A proline opens the loop at the heart of this site, followed by a leucine, an arginine and a serine, so that greasy and polar surfaces lie side by side. The loop and its flanking helices belong to the target, an HTH iclR-type domain-containing protein from Azospirillum.

Target sequence: MVSPRLCWEQMRAKRVFIQRDLVVPGVSVRTAKSFLEKAMAAGLVRMKEPRQKSGGVQPAVYELVQDVGRRCPRFRKGKLDPVPQPFERMWAAMKPLRSGWTVRELASLTRSGESNTWNYVAALRRHGYLDTLAEAVGGAFPTEGRYRLKKGKNTGPDAPQALRGGRLWDPNLSILVDAVTE

Starting design, a 74-residue minibinder: PTKEELQELVNEVLRLFKELMTPEFAEEYGGWVKDVIDIMAGQLKENNPETLKIFKRFLEETIELEKEMLAAQQ

This is the structural model for those sequences.
Amino acid sequence: MVSPRLCWEQMRAKRVFIQRDLVVPGVSVRTAKSFLEKAMAAGLVRMKEPRQKSGGVQPAVYELVQDVGRRCPRFRKGKLDPVPQPFERMWAAMKPLRSGWTVRELASLTRSGESNTWNYVAALRRHGYLDTLAEAVGGAFPTEGRYRLKKGKNTGPDAPQALRGGRLWDPNLSILVDAVTE
Amino acid sequence: PTKEELQELVNEVLRLFKELMTPEFAEEYGGWVKDVIDIMAGQLKENNPETLKIFKRFLEETIELEKEMLAAQQ
Repeated sequence: MVSPRLCWEQMRAKRVFIQRDLVVPGVSVRTAKSFLEKAMAAGLVRMKEPRQKSGGVQPAVYELVQDVGRRCPRFRKGKLDPVPQPFERMWAAMKPLRSGWTVRELASLTRSGESNTWNYVAALRRHGYLDTLAEAVGGAFPTEGRYRLKKGKNTGPDAPQALRGGRLWDPNLSILVDAVTE
Repeated sequence: PTKEELQELVNEVLRLFKELMTPEFAEEYGGWVKDVIDIMAGQLKENNPETLKIFKRFLEETIELEKEMLAAQQ
């Protein structure tokens, strides 16, 4: 269960919220408070209205002032930690590797699981992003496939995103990329 | 690989990393550079020559790409 992600989604959806708005199924009060405090310390959230000083109980109101995007931010020592996701590391790593790579090599370089890496590479292959330099061969004497980013498919700094249903979103081009046809 | 060959590989990786880590590069590529640093630290502890070789190749090709970009600005 990814509790901080749900907090972030609530912050993005509401924009102006109280702490309790972040306490959804799968998120404890403690987790919501911790994430909110870190987001404030990093400058992504501000206190718009302080807690009521007298009379009835009015909770503090917060505002999301810097939306860093769909991916849940991580924090370290009171600052935003820009550690990229595995597929973002794979994209960054394959861009300069014009001599080619195997799935095992890419997984090792990016400290990613081999299955996760294979899935991302397969998605990029299906959508025409990769040259196949050597085909994977199964059986008694298997050999590893070797790939590289196709010339002209280094579309930009943001990694293409594999979506449900086998679709691929390229944020650099702001398009859903069609799977290649044979 | 021999112990000496592994040490030479480690030394070359460190040299390439220092060459890549200019202030300009660190500023432009900071986030994923941190991830690369973490990967390198893990590889040095494990002394895995296969992984060090791919990391060396990554550094070499990244440096070459950076030089190409700087030359295009001339």

Every structure and binding outcome here is a computational estimate, and none has been measured.

The binder initially meets the target with its second and third helices. Its Phe58 rests against target Ala93, Pro96, Leu97 and Leu109, while its Arg57, Glu61 and Glu68 make polar contacts along the loop. Each trial mutates the parent, meaning the best design so far.

What does Glu46→Gln do in a binder loop?

Prediction: The variant is a comparable predicted binder, and the parent stays. Glu46 has no lasting contact with the target, and the neutral glutamine only grazes target Arg111, so the charge here seems to matter little.

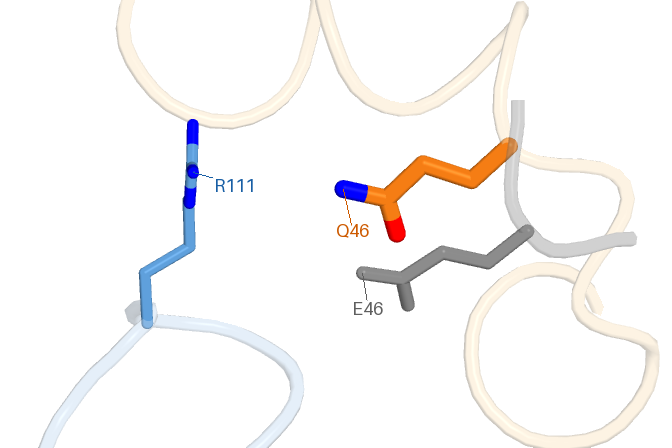
Glu46→Gln beside target Arg111, with the old side chain in gray, the new one in orange and target residues in blue. Throughout, dashed lines are the polar contacts of just the one model drawn; some don't hold up in repeat predictions, and the text doesn't count them.

How does Gly31→Asn + Glu61→Phe fare?

Prediction: This is a far poorer predicted binder, and it is dropped. Gly31, in the second helix, makes no regular contact. Glu61, in the third, lies against target Leu97 and hydrogen-bonds to the backbone of Arg98 and Ser99 and to the serine's side chain. Phenylalanine cannot make those bonds, but the variant has no reliable placement on the target, and neither mutation can be blamed alone.

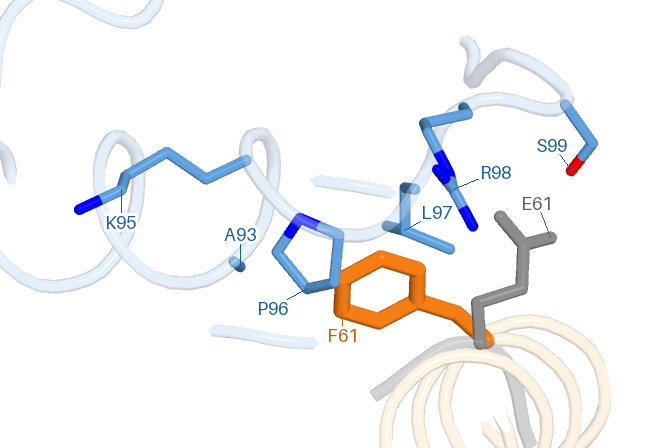
Glu61→Phe, overlaid on the parent's pose, near target Pro96, Leu97, Arg98 and Ser99.

What comes of Glu28→Lys + Phe55→Leu?

Prediction: The pair gives a better predicted binder, which becomes the parent. Position 28, in the second helix, holds no steady contact with either charge. In the third helix, leucine meets target Leu109 as phenylalanine did. Binder Asp35, Asp38 and Ile39 gain contacts with target Ala92, Pro84 and Ala93 respectively, while Ile39 leaves Thr110. The smaller side chain may let the helices settle differently, though the two mutations' effects cannot be separated.

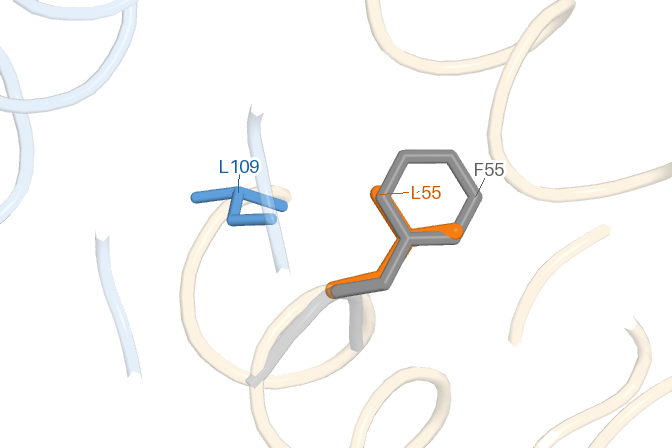
Phe55→Leu next to target Leu109.

And Asp38→Ala + Glu61→Trp?

Prediction: The result is a much poorer predicted binder, with no trustworthy pose, and is discarded. In the parent, Asp38 of the second helix touches target Pro84, and Glu61 bonds to the loop. A large ring may fit badly in the glutamate's place, but shortening Asp38 could also contribute.

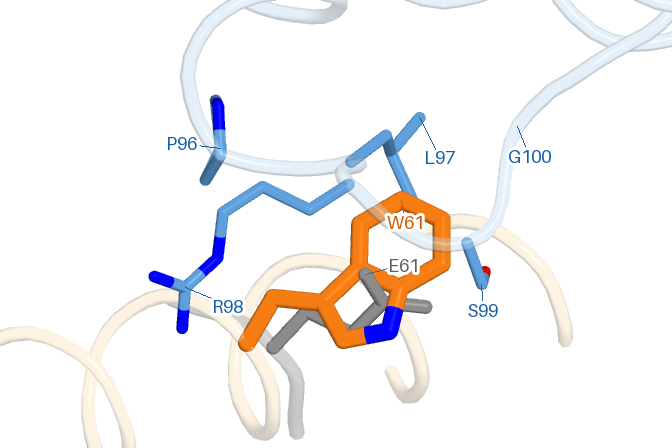
Glu61→Trp, superimposed on the parent's pose, with target Pro96 through Gly100.

What happens with Asp35→Ala in the second helix?

Prediction: It makes a poorer predicted binder and is not kept. Asp35 forms a salt bridge with target Arg71 and leans on Ala92. Alanine, short and uncharged, does neither, and binder Ile39 also loses target Ala93, suggesting that the aspartate helps seat this helix.

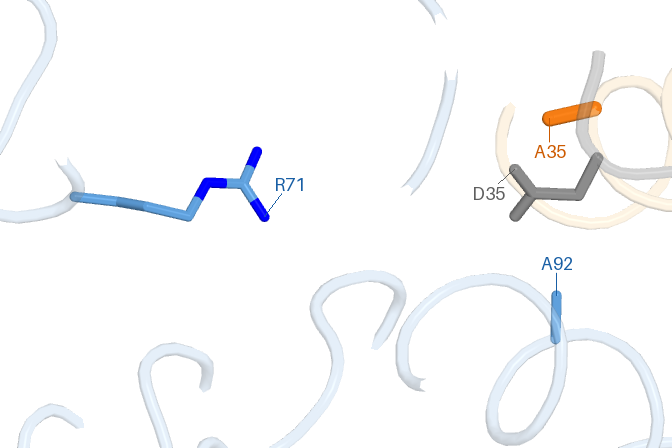
Asp35→Ala with target Arg71 and Ala92.

How does Ile39→Trp compare, one turn along?

Prediction: The two designs are about level as predicted binders, so the parent remains. Isoleucine sits against target Ala92, Ala93 and Leu109. Tryptophan keeps Leu109 but trades the alanines for Arg89, Thr110 and Arg111. Binder Arg57 gains a hydrogen bond to target Ser99, while binder Asp35, Asp38 and Gln43 lose contacts. The gains and losses appear to cancel.

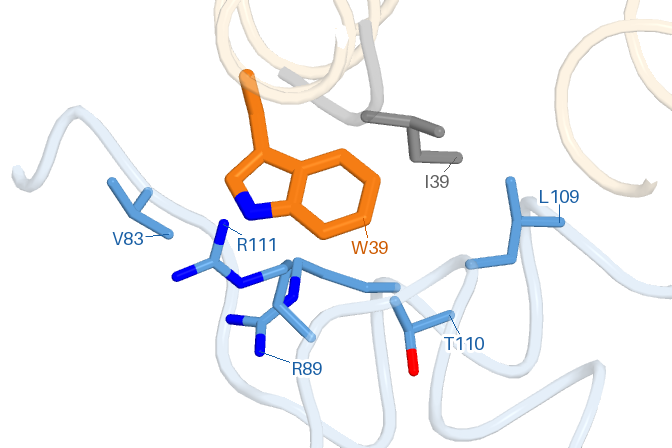
Ile39→Trp, with the old binder overlaid on the new pose, among target Arg89, Leu109, Thr110 and Arg111.

What follows from Glu68→Val, late in the third helix?

Prediction: A poorer predicted binder results, and the mutation is left behind. Glu68 pairs with target Arg98, whereas valine has neither the charge nor the reach. New contacts between binder Trp32 and target Ala92 apparently fail to make up for that salt bridge.

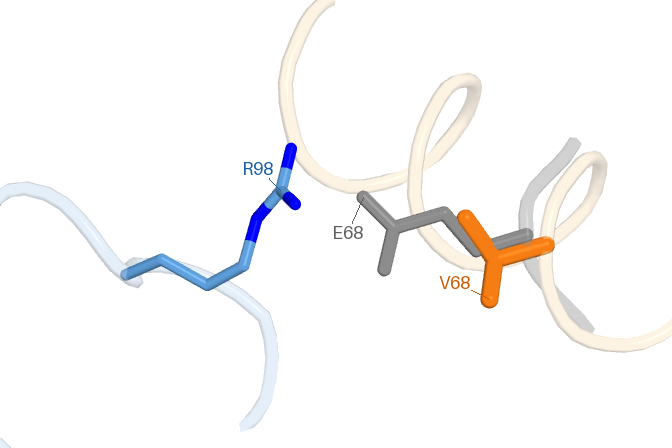
Glu68→Val near target Arg98.

What about Leu65→Asp on the same helix?

Prediction: This variant is a poorer predicted binder and is set aside. Leucine covers target Pro96, a nonpolar ring that offers little to a carboxylate, and aspartate loses the contact. The salt bridge from binder Glu68 to target Arg98 also goes, as do contacts from binder Asp38 and Ile39, although binder Arg57 gains its bond to target Ser99.

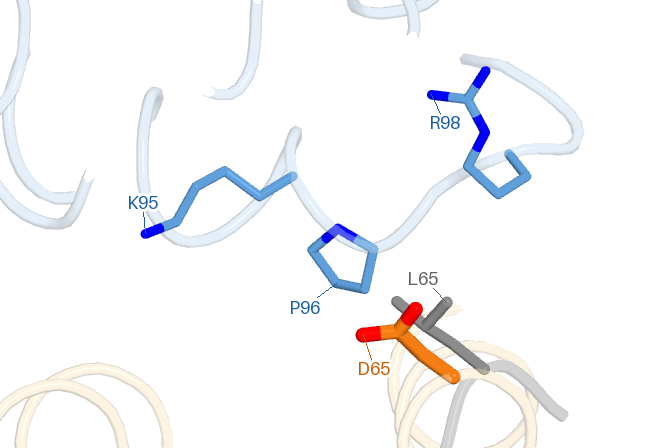
Leu65→Asp beside target Lys95, Pro96 and Arg98.

Where does the neighboring Glu64→Met leave the design?

Prediction: It is a poorer predicted binder, so Glu64 stays. The glutamate only brushes target Arg98, methionine finds no regular partner, and binder Arg57 gains a bond to target Ser99. These contacts do not explain the decline, though lost attraction to Arg98 is a possibility.

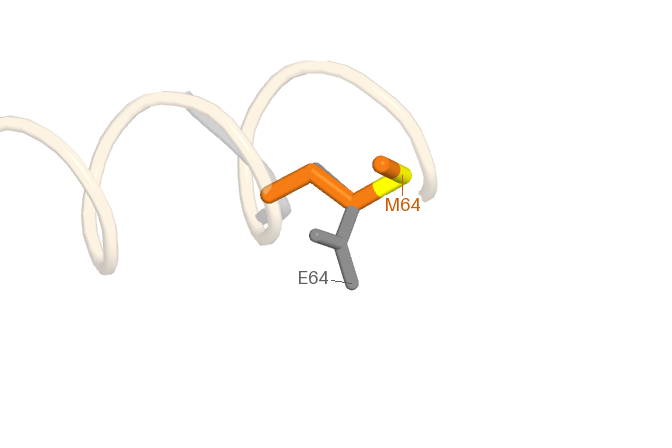
Glu64→Met, with the old binder overlaid on the new pose and no target residue near enough to draw.

What does Glu61→Asn do by itself?

Prediction: It yields a far poorer predicted binder and is rejected. The shorter, neutral asparagine touches target Pro96 and bonds to its backbone, giving up the glutamate's contacts with Leu97, Arg98 and Ser99. Polarity alone seems insufficient here, and reach and charge may both count.

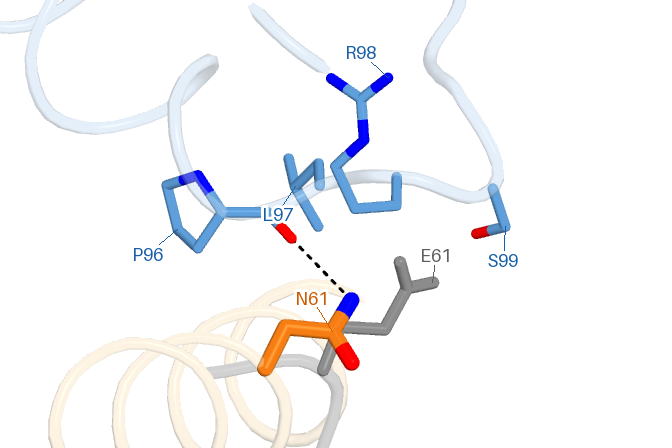
Glu61→Asn with target Pro96, Leu97, Arg98 and Ser99.

How does Gln43→Gly play out in the second helix?

Prediction: The variant is a better predicted binder and takes over as parent. Glutamine hydrogen-bonds to the backbone of target Ser108 and Leu109 and lies against Arg111, which glycine scarcely reaches. However, binder Asp38 shifts from target Pro84 to Arg111, forming a salt bridge and a backbone hydrogen bond, and binder Arg57 bonds to target Ser99. Removing the side chain may free Arg111 for a more favorable partner.

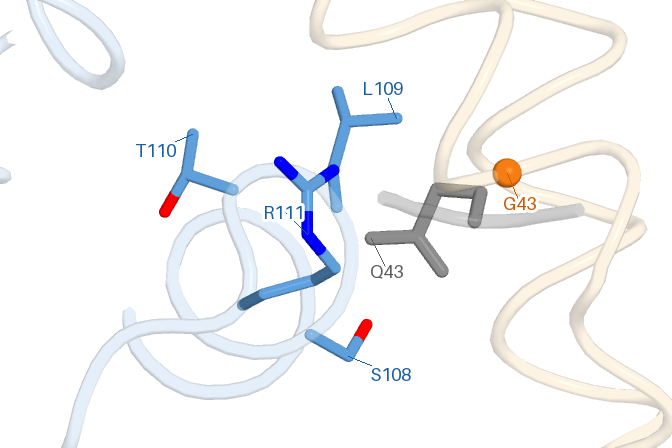
Gln43→Gly near target Ser108, Leu109, Thr110 and Arg111.

What is the effect of Thr51→Met + Leu55→Val in the third helix?

Prediction: Together they make a much poorer predicted binder, and neither is retained. Methionine touches target Ser108 as threonine did, but valine, shorter than leucine, nearly loses Leu109. Binder Ile39, Ile54 and Phe58 also lose target Ala92, Leu97 and Leu109 respectively. The nonpolar center seems to loosen, whether through methionine's length, valine's shortness or both.

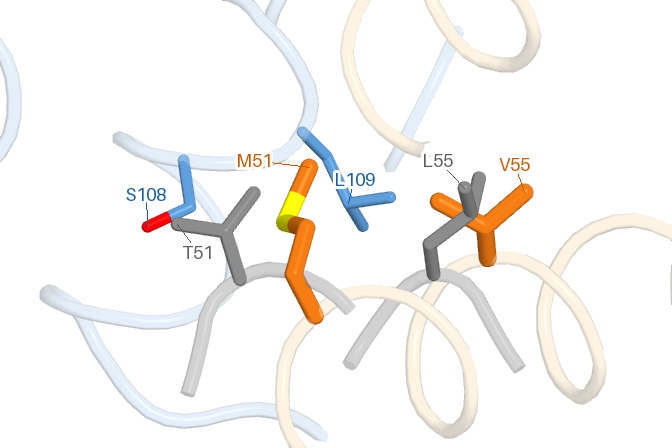
Thr51→Met + Leu55→Val against target Ser108 and Leu109.

How does Arg57→Lys turn out?

Prediction: Lysine gives a poorer predicted binder, and the parent stands. Arginine, despite lying near the like-charged target Arg146, forms a salt bridge with Glu105 and hydrogen-bonds to Ser99 and the Gly100 backbone. Lysine merely rests on Leu97, and binder Glu68 loses its bridge to target Arg98. Arginine's broad guanidinium group probably links partners that a single amine cannot.

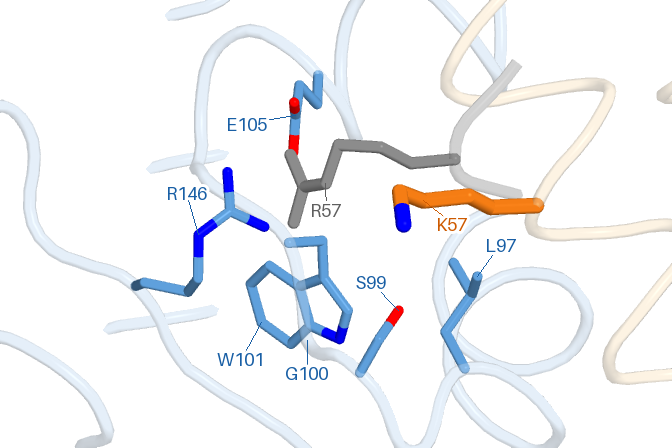
Arg57→Lys among target Leu97, Ser99, Gly100, Glu105 and Arg146.

What results from Lys28→Met + Glu61→Ile?

Prediction: This is roughly as good a predicted binder as the parent, which is kept. Lys28 now touches target Pro157, and methionine adds Arg70. Isoleucine exchanges Glu61's hydrogen bonds for contact with target Pro96. Binder Phe58 and Thr62 lose target Leu97 and Pro96 respectively, binder Asp38 regains Pro84, and binder Asp35 nears the like-charged target Glu88. The glutamate's bonds are thus dispensable in this combination, perhaps because nonpolar contacts at either mutated position compensate.

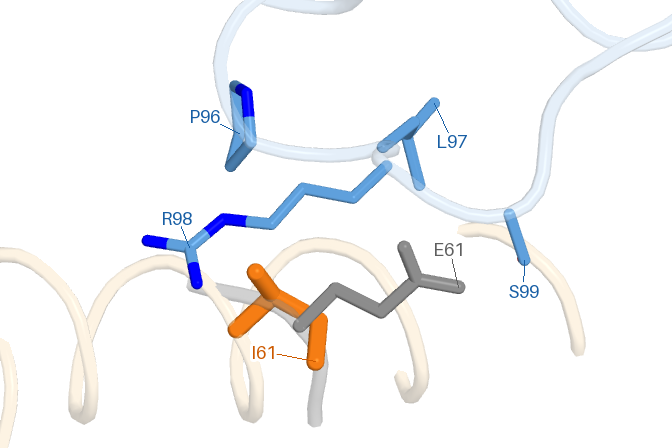
Glu61→Ile beside target Pro96, Leu97, Arg98 and Ser99.

What does Gly31→Arg do in the second helix?

Prediction: It produces a better predicted binder and is carried forward. Glycine only skims target Arg71, whereas arginine reaches Glu88 and Asp158 and forms salt bridges with both. Binder Ile39 also gains target Arg89. A long, positive side chain appears well suited to this acidic patch.

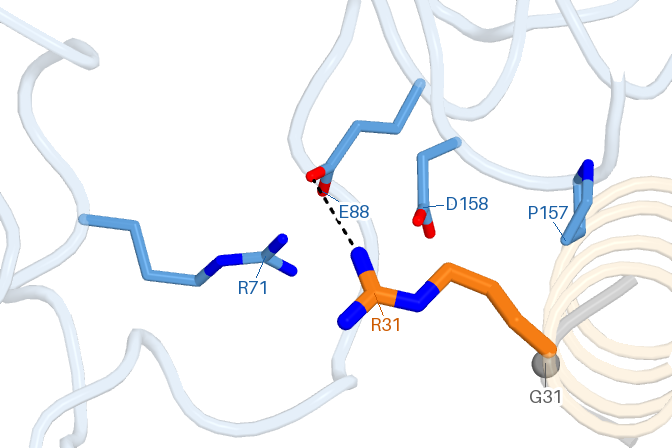
Gly31→Arg with target Arg71, Glu88, Pro157 and Asp158.

The best design overall carries Glu28→Lys + Gly31→Arg + Gln43→Gly + Phe55→Leu. It is a far better predicted binder than the starting design, with a confidently modelled interface.

Final sequence: PTKEELQELVNEVLRLFKELMTPEFAEKYGRWVKDVIDIMAGGLKENNPETLKILKRFLEETIELEKEMLAAQQ

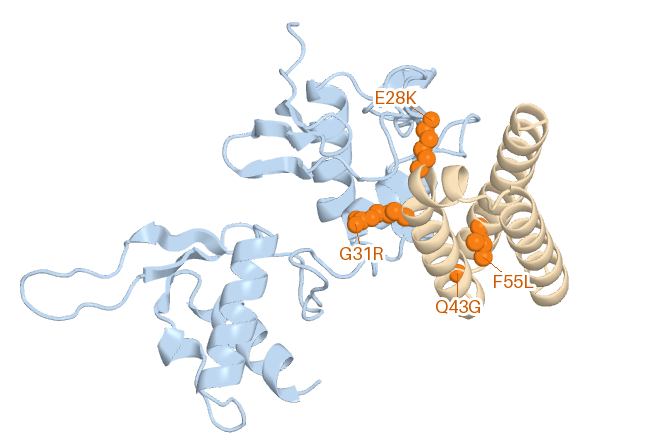
The final complex, with the target in pale blue, the binder in pale orange and side chains that differ from the start as orange spheres.

What does this target want from a binder?

The predictions favor a nonpolar center, with binder Ile39, Ile54, Leu55 and Phe58 gathered around target Leu109, and binder Phe58 and Leu65 covering target Pro96. Around it they favor matched charges: binder Arg31 for target Glu88 and Asp158, binder Asp38 for target Arg111, binder Arg57 for target Glu105, and binder Glu68 for target Arg98. They also favor glycine at binder position 43, keeping the acids at 35 and 64, and a glutamate at 61 to bond with the target loop, although isoleucine is tolerated there alongside Met28.

They disfavor asparagine at binder position 61, lysine at 57, aspartate at 65, and the pairing of Met51 with Val55. Aromatic rings at 61 fare badly too, though only tried alongside other mutations, and extra bulk at 39 brings no predicted gain.